The target is a DUF2203 domain-containing protein from Vulgatibacter, and the sequence used may be a single domain of it. The site is mostly helical, with a short strand and a loop alongside, and it mixes aliphatic side chains with arginines and glutamates.

Target sequence: MPSRLFSQSEANSLVPTLQLSFATISEMRSGVEELLADLASGDPTRIAGILRGEEPVPPGEEPRIEKLQSLIVELGEAVESVVAQGVIIQELDPGMVDFPSLFDGRVVLLSWQYGEHAVEYFHELDDGFESRAPLPDAHPVLH

The binder is a 113-residue nanobody, which begins without a reliably modelled position on the target.

Starting sequence: QVQLQESGGGLVQPGGSLRLSCAASGTRLRIGLMGWYRQAPGKERELVASIFNGIFTAYAESVEGRFTISRDNVKNTLYLQMNSLKPEDTAMYYCRDEMEASWGQGTQVTVSS

Predicted starting complex, target first:
């Protein structure tokens, strides 16, 4: 069960904040990707063990591990700030978000992708984001 | 305590396909390192696939090109799509939340020769 249901108007009110949030998240994600590429050539289990303190940090990599830990915390906080609004993040890059909504007596997902000026699409709970269709509202969305 | 529950295992012929599911209770991280592991009889548990949601996926060499890890954030469910199954894929499969170091209960996959 979703914790919050949105009207289209409520979802649209979050768009300016979401634009800013996902710009920041994109920068943090790129930073994490770069550090991971520098540290471990393809062993995610070892990286997880290092971050949990269960594996030793490779000699000379301590500053990079410290920065990676800091970025993961910051990225997690940024993502949780978005999720705390009651939205569902489908992708971080491009930022793709679903808003649970009640539509014609059923729960659907209003959808928005980073860069879109408004929430204008929806999809069913059991469909993917790529299956979204225009909302059947003929009225223009005001900015 | 059970936070993760695997399903979708079973008996399948060589060359067949299965999709494993790992349901997480409650609202789990939208960013997190998750993994699928397997343990064949008499062998050590080994990593099969990992996903750091929104950042990367990685696979063991023995399954690359045949298995796909994915996540459904609406259902809070982790998947492992297993194609072109071989008898050596026979094992108990476990999901793991790497950040919490927690395991699921496992689901048996048997590929009969």
């Amino acid at each position: 069960m979703p914790s919050r249901l949105f009207s289209q108007s409520e979802a649209n009110s979050l768009v300016p904040t979401l634009q800013l949030s996902f710009a920041t998240i994109s920068e943090m994600r790129s930073g994490v990707e770069e550090l991971l590429a520098d540290l471990a050539s393809g062993d995610p289990t070892r990286i997880a063990g290092i971050l949990r303190g269960e594996e030793p940090v490779p000699p000379g990599e301590e500053p990079r591990i410290e920065k990676l830990q800091s970025l993961i915390v910051e990225l997690g906080e940024a993502v949780e700030s978005v999720v705390a609004q009651g939205v569902i993040i489908q992708e971080l890059d491009p930022g793709m978000v679903d808003f649970p909504s009640l539509f014609d007596g059923r729960v659907v997902l209003l959808s928005w992708q980073y860069g879109e000026h408004a929430v204008e699409y929806f999809h069913e709970l059991d469909d993917g984001f790529e299956s979204r269709a225009p909302l059947p509202d003929a009225h223009p969305v005001l900015h | 305590q059970v936070q993760l529950q695997e399903s979708g295992g079973g008996l399948v012929q060589p060359g067949g396909s299965l999709r494993l599911s790992c349901a997480a209770s409650g609202t789990r991280l939208r960013i997190g390192l998750m993994g699928w592991y397997r343990q064949a009889p008499g062998k050590e548990r080994e990593l099969v696939a990992s996903i750091f949601n929104g950042i990367f996926t990685a696979y063991a060499e023995s399954v690359e090109g045949r298995f796909t890890i994915s996540r459904d954030n609406v259902k809070n469910t982790l998947y492992l799509q297993m194609n072109s199954l071989k008898p050596e894929d026979t094992a108990m499969y476990y999901c793991r939340d790497e950040m919490e170091a927690s395991w699921g209960q496992g689901t048996q996959v048997t590929v009969s020769s």

All structures and outcomes here are computed predictions, and none has been checked by experiment. Residues are numbered sequentially along each chain, not by an antibody scheme. Each trial is made on, and compared with, the best design so far, called the working design.

## Trial 1: I31G, S50G, F52Y

There is reason to expect that I31G in CDR1, with S50G and F52Y in CDR2, makes binding weaker. Neither version can be placed on the target with confidence, so contacts cannot explain the difference. The starting sequence remains the working design.

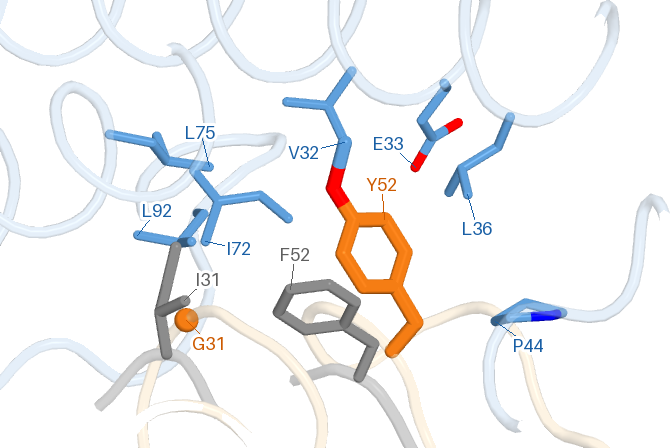
F52Y and I31G, with old side chains in gray, new ones in orange and target residues, including Val32, Leu36 and Leu75, in blue. In every panel, a dashed line is a polar contact in that particular model; some don't hold up in repeat predictions, and the text doesn't count them.

## Trial 2: L29I, I31P, R96F

With L29I and I31P in CDR1 and R96F in CDR3, predicted affinity is lower than the working design's. Again there is no dependable complex to interpret, and the substitutions are dropped.

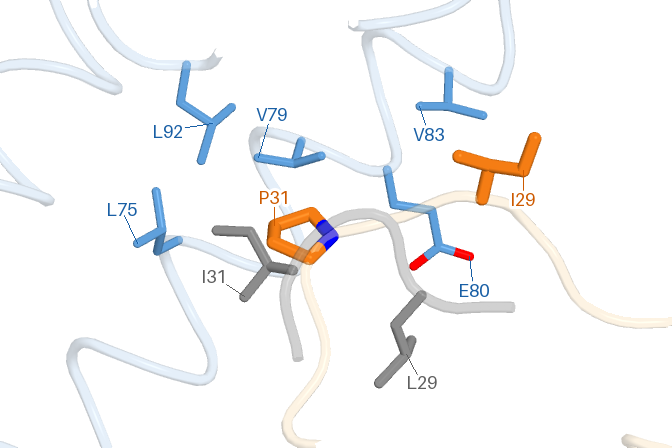
I31P and L29I, shown with target Leu75, Val79, Glu80, Val83 and Leu92.

## Trial 3: R30M

Should R30M be made in CDR1, recognition of the target is predicted to improve greatly. The nanobody now takes a well-defined position, with its Met30 against target Val79, Ile89 and Leu92. This nonpolar patch probably suits a flexible, uncharged side chain far better than arginine, whose charge is costly to bury. R30M is carried forward.

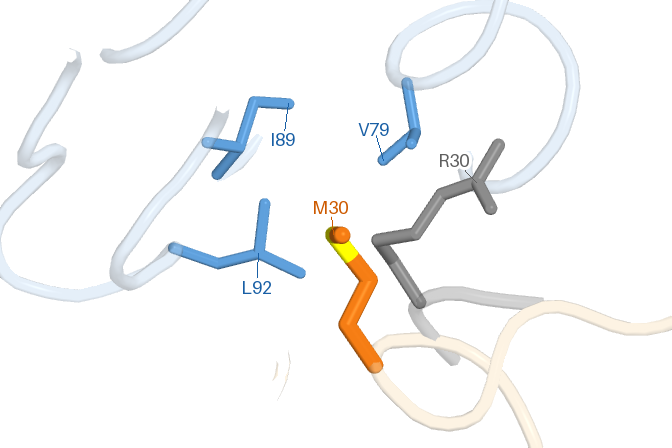
R30M with target Val79, Ile89 and Leu92, the old binder superimposed on the new pose.

## Trial 4: R28I, M30F, M99F

The variant with R28I and M30F in CDR1 and M99F in CDR3 is modelled to bind far less strongly than the working design. Binder Phe30 meets the same patch as methionine, but Ile28 loses the arginine's salt bridge to target Glu80 and its packing against Glu80 and Val83. Binder residue 99 moves from target Ala48 and Leu51 to Ile72, and other contacts shift too. The lost charge pair or the rigid ring at position 30 could be responsible, but neither is isolated. Nothing is kept.

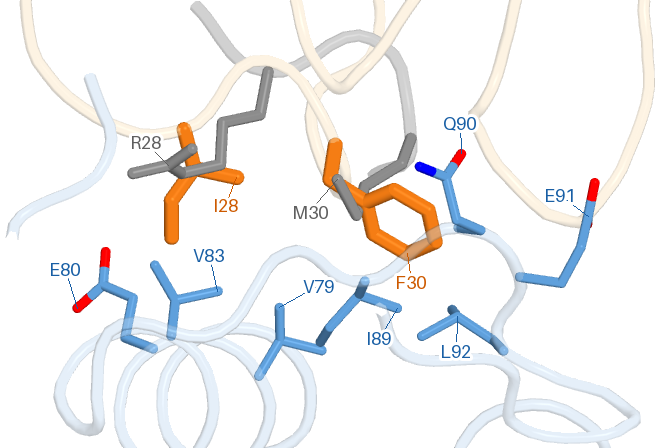
M30F and R28I, with target residues including Val79, Glu80, Val83, Ile89 and Leu92.

## Trial 5: L33I

For the CDR1 variant L33I, computed affinity holds roughly steady. The binder's leucine touches target Pro44 and Ala48, whereas isoleucine reaches only Ala48, and binder Arg28 slips off target Val83. These contacts seem to matter little, and the working design keeps leucine.

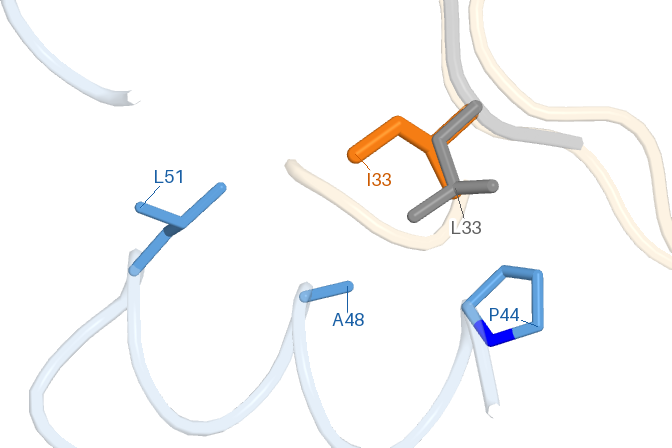
L33I beside target Pro44, Ala48 and Leu51.

## Trial 6: F52W, G54F, F56Y

The predicted verdict on F52W, G54F and F56Y, all in CDR2, is about neutral for binding. Binder Phe54 adds packing against target Arg29, Leu92 and Asp93, and Tyr56 reaches target Leu36 as well as Pro44. However, binder Trp52 keeps target Leu36 and Ile72 but loses Val32. Binder Asn53 also loses its backbone hydrogen bond to target Arg29, and Ile55 leaves target Glu33. Gains and losses may cancel, and the larger side chains are not adopted.

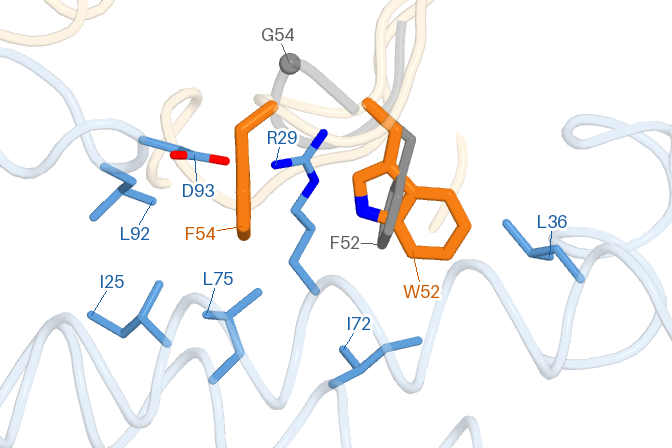
F52W and G54F, with target residues including Arg29, Leu36, Ile72, Leu92 and Asp93.

## Trial 7: G54D

There is reason to expect that G54D in CDR2 makes binding neither much stronger nor much weaker. Glycine only grazes target Arg29, while aspartate forms a salt bridge with it. That gain is plausibly offset by repulsion from target Glu91 and by loss of the backbone hydrogen bond between binder Asn53 and target Arg29. Glycine stays.

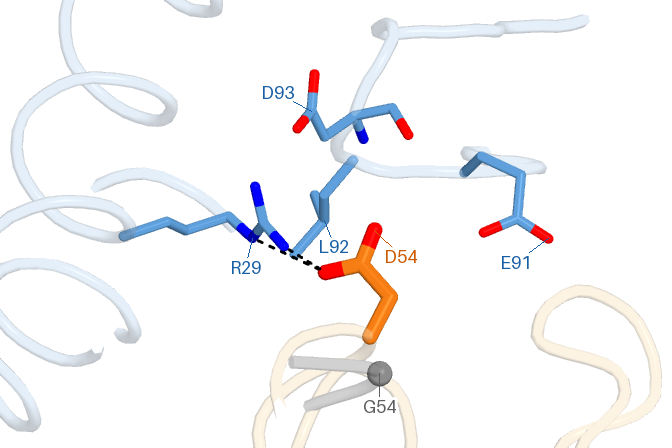
G54D with target Arg29, Glu91, Leu92 and Asp93.

## Trial 8: R28K

The CDR1 variant R28K has lower modelled affinity than the working design. Lysine preserves the salt bridge to target Glu80 but no longer touches Val83. Binder Ile31, Leu33 and Phe52 also lose target Leu75, Pro44 and Val32, respectively. Positive charge alone appears insufficient, and arginine's longer reach and flat guanidinium group may help seat the loops. The working design keeps Arg28.

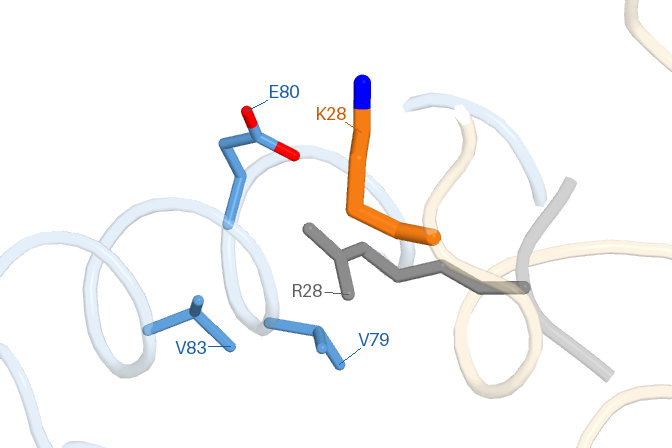
R28K beside target Val79, Glu80 and Val83.

## Trial 9: N53L, F56A, M99F

Should N53L and F56A be made in CDR2, along with M99F in CDR3, recognition of the target is expected to improve. Binder Leu53 gives up asparagine's side-chain hydrogen bond to target Arg29, keeps the backbone one, and lies against target Arg29, Val32 and Leu75. Binder Ala56 loses the ring's contact with target Pro44, while Phe99 keeps target Ala48 and trades Leu51 for Ile72. Elsewhere, binder Ile31 and Leu33 release target Leu75 and Ala48, respectively.

Better nonpolar coverage of the helices is a reasonable explanation, though no single substitution can be credited. The result also suggests that M99F alone did not cause the drop in trial 4. All three join R30M in the working design.

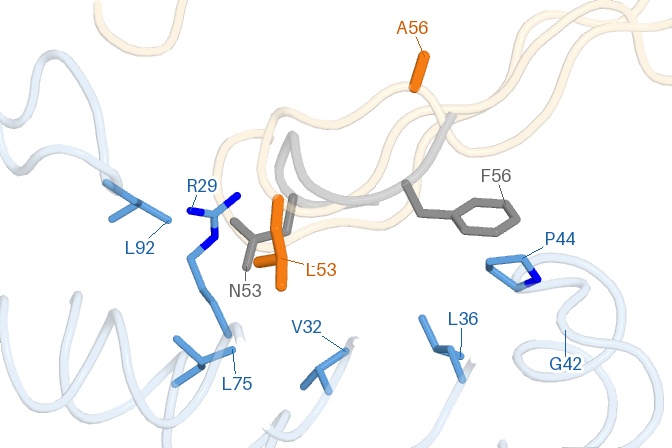
N53L and F56A, with target residues including Arg29, Val32, Pro44 and Leu75.

## Trial 10: I55L, E100S, A101G

The variant with I55L in CDR2 and E100S and A101G in CDR3 is predicted to bind about as strongly as the working design. Binder Leu55 loses hold of target Glu33. Binder Ser100 and Gly101 merely brush target Arg52, where Ala101 rests and Glu100 makes no lasting contact. Some CDR2 packing is lost as binder Ile31 regains target Leu75. These positions seem tolerant, but the substitutions are not retained.

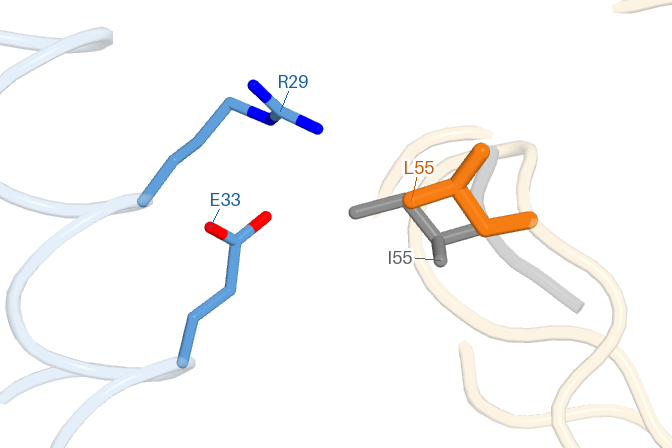
I55L beside target Arg29 and Glu33.

## Trial 11: G32S, I55L, A101G

When I55L and A101G are instead combined with G32S in CDR1, computed affinity is about unchanged. Binder residue 32 has no stable target contact in either form, and Leu55 and Gly101 only skim target Glu33 and Arg52, respectively. This again suggests that the closer packing of binder Ile55 and Ala101 is dispensable. The working design stands.

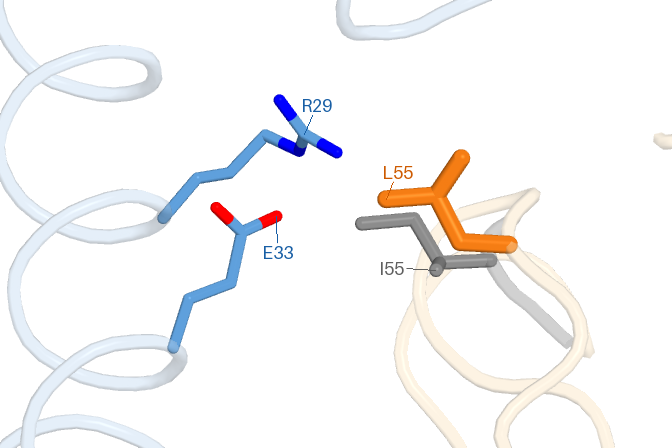
I55L in this combination, with target Arg29 and Glu33.

## Trial 12: A101Q

The computed verdict on A101Q in CDR3 is that it destabilizes binding. Glutamine keeps alanine's contact with target Arg52 and adds a hydrogen bond to target Glu54. Meanwhile binder Leu33 regains target Ala48, and Leu53 stops packing against target Arg29. These contacts do not clearly explain the decline, although desolvating and ordering a long polar side chain may cost more than the hydrogen bond returns. Alanine stays.

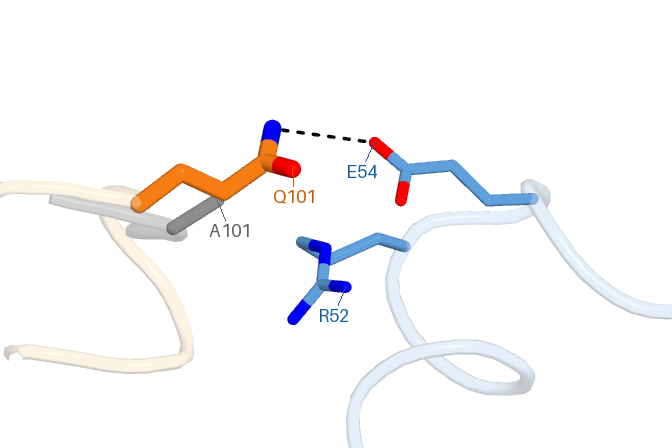
A101Q with target Arg52 and Glu54.

## Trial 13: M30A, L33E, I55Q

There is reason to expect that M30A and L33E in CDR1, with I55Q in CDR2, make binding far weaker. The nanobody can no longer be placed reliably, so its new contacts are unknown. Alanine is probably too short to cover target Val79, Ile89 and Leu92, and the other substitutions replace nonpolar groups touching target Pro44 and Glu33 with charged or polar ones. Trial 3 makes the loss of binder Met30 a likely contributor, but its share is not isolated. All three are dropped.

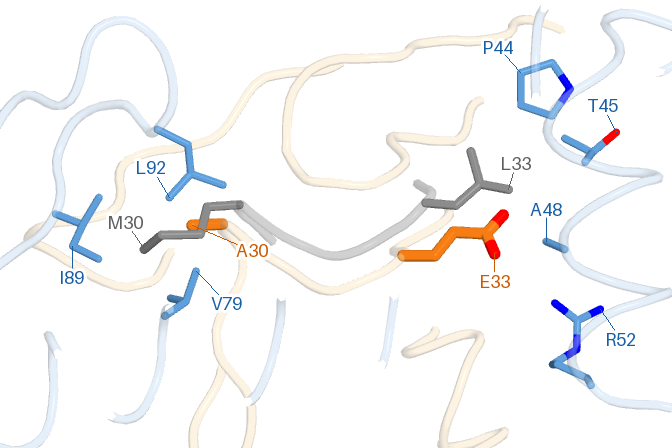
L33E and M30A, with target residues including Pro44, Ala48, Val79, Ile89 and Leu92.

## Trial 14: L29I

The CDR1 variant L29I has much the same predicted affinity as the working design. Neither side chain engages the target consistently, which fits a conservative exchange having little effect. Leucine is kept.

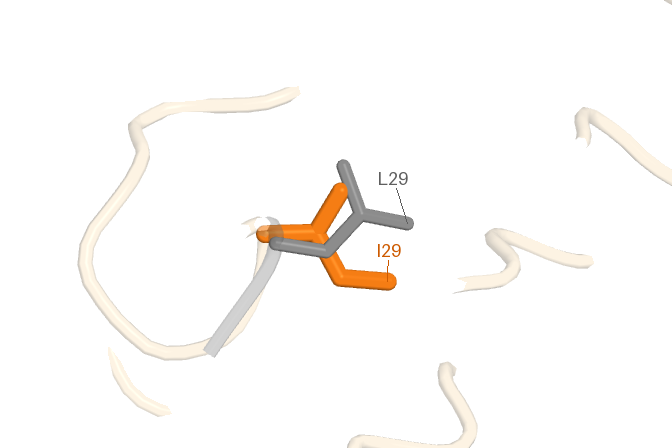
L29I, with no target residue near enough to be drawn.

## Trial 15: L33G

Should L33G be made in CDR1, recognition of the target is expected to continue essentially unaltered. Glycine loses leucine's contact with target Pro44, but binder Phe52 picks it up while leaving target Val32. Binder Leu53 shifts from packing against target Arg29 and Leu75 to Ile72, and Ile31 regains target Leu75. This repacking may compensate for the missing side chain. The substitution is not adopted.

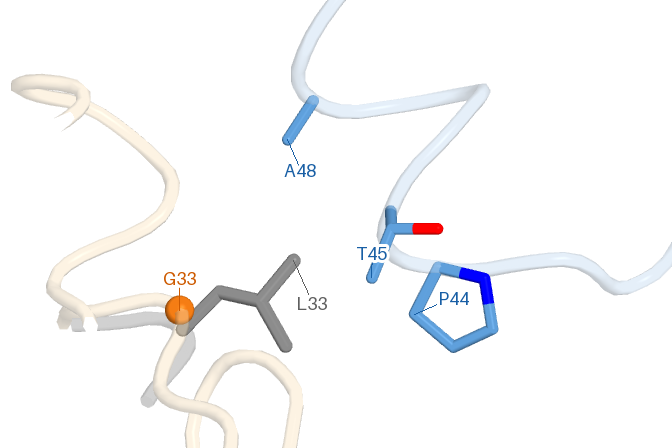
L33G beside target Pro44, Thr45 and Ala48.

## The resulting design and the target's preferences

The best design overall comes from trial 9 and carries R30M, N53L, F56A and M99F. It is predicted to bind far better than the start, with a confidently modelled interface.

Final sequence: QVQLQESGGGLVQPGGSLRLSCAASGTRLMIGLMGWYRQAPGKERELVASIFLGIATAYAESVEGRFTISRDNVKNTLYLQMNSLKPEDTAMYYCRDEFEASWGQGTQVTVSS

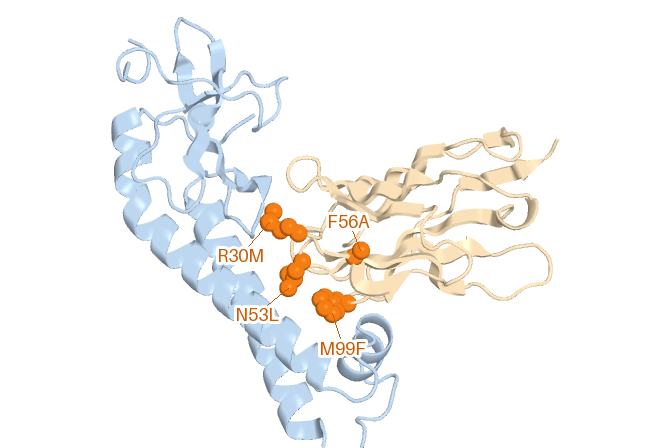
The whole final complex, with the target pale blue, the binder pale orange and the side chains changed by R30M, N53L, F56A and M99F as orange spheres.

The predictions most clearly favor two features of the binder's CDR1: a flexible nonpolar methionine at position 30, on target Val79, Ile89 and Leu92, and arginine at position 28, paired with target Glu80. They also favor nonpolar coverage of the helices, with binder Leu53 on target Arg29, Val32 and Leu75 and Phe99 on target Ala48 and Ile72, though these are supported only jointly with F56A. Binder Phe52 covers target Val32, Leu36 and Ile72, and neither combination that enlarges it brings a gain.

In the binder's framework, Arg71 forms a salt bridge with target Glu91, Asn73 hydrogen-bonds to the backbone of target Gln90, and Val74 lies against target Ile88 and Gln90, but no trial tests their importance. Binder positions 29, 33, 54 and 55 appear to allow some variation.

The predictions argue against arginine at binder position 30, lysine at 28 and glutamine at 101, and against stripping nonpolar bulk from 30, 33 and 55 together. They favor preserving Arg28 and well-fitted hydrophobic packing over adding an isolated salt bridge or hydrogen bond.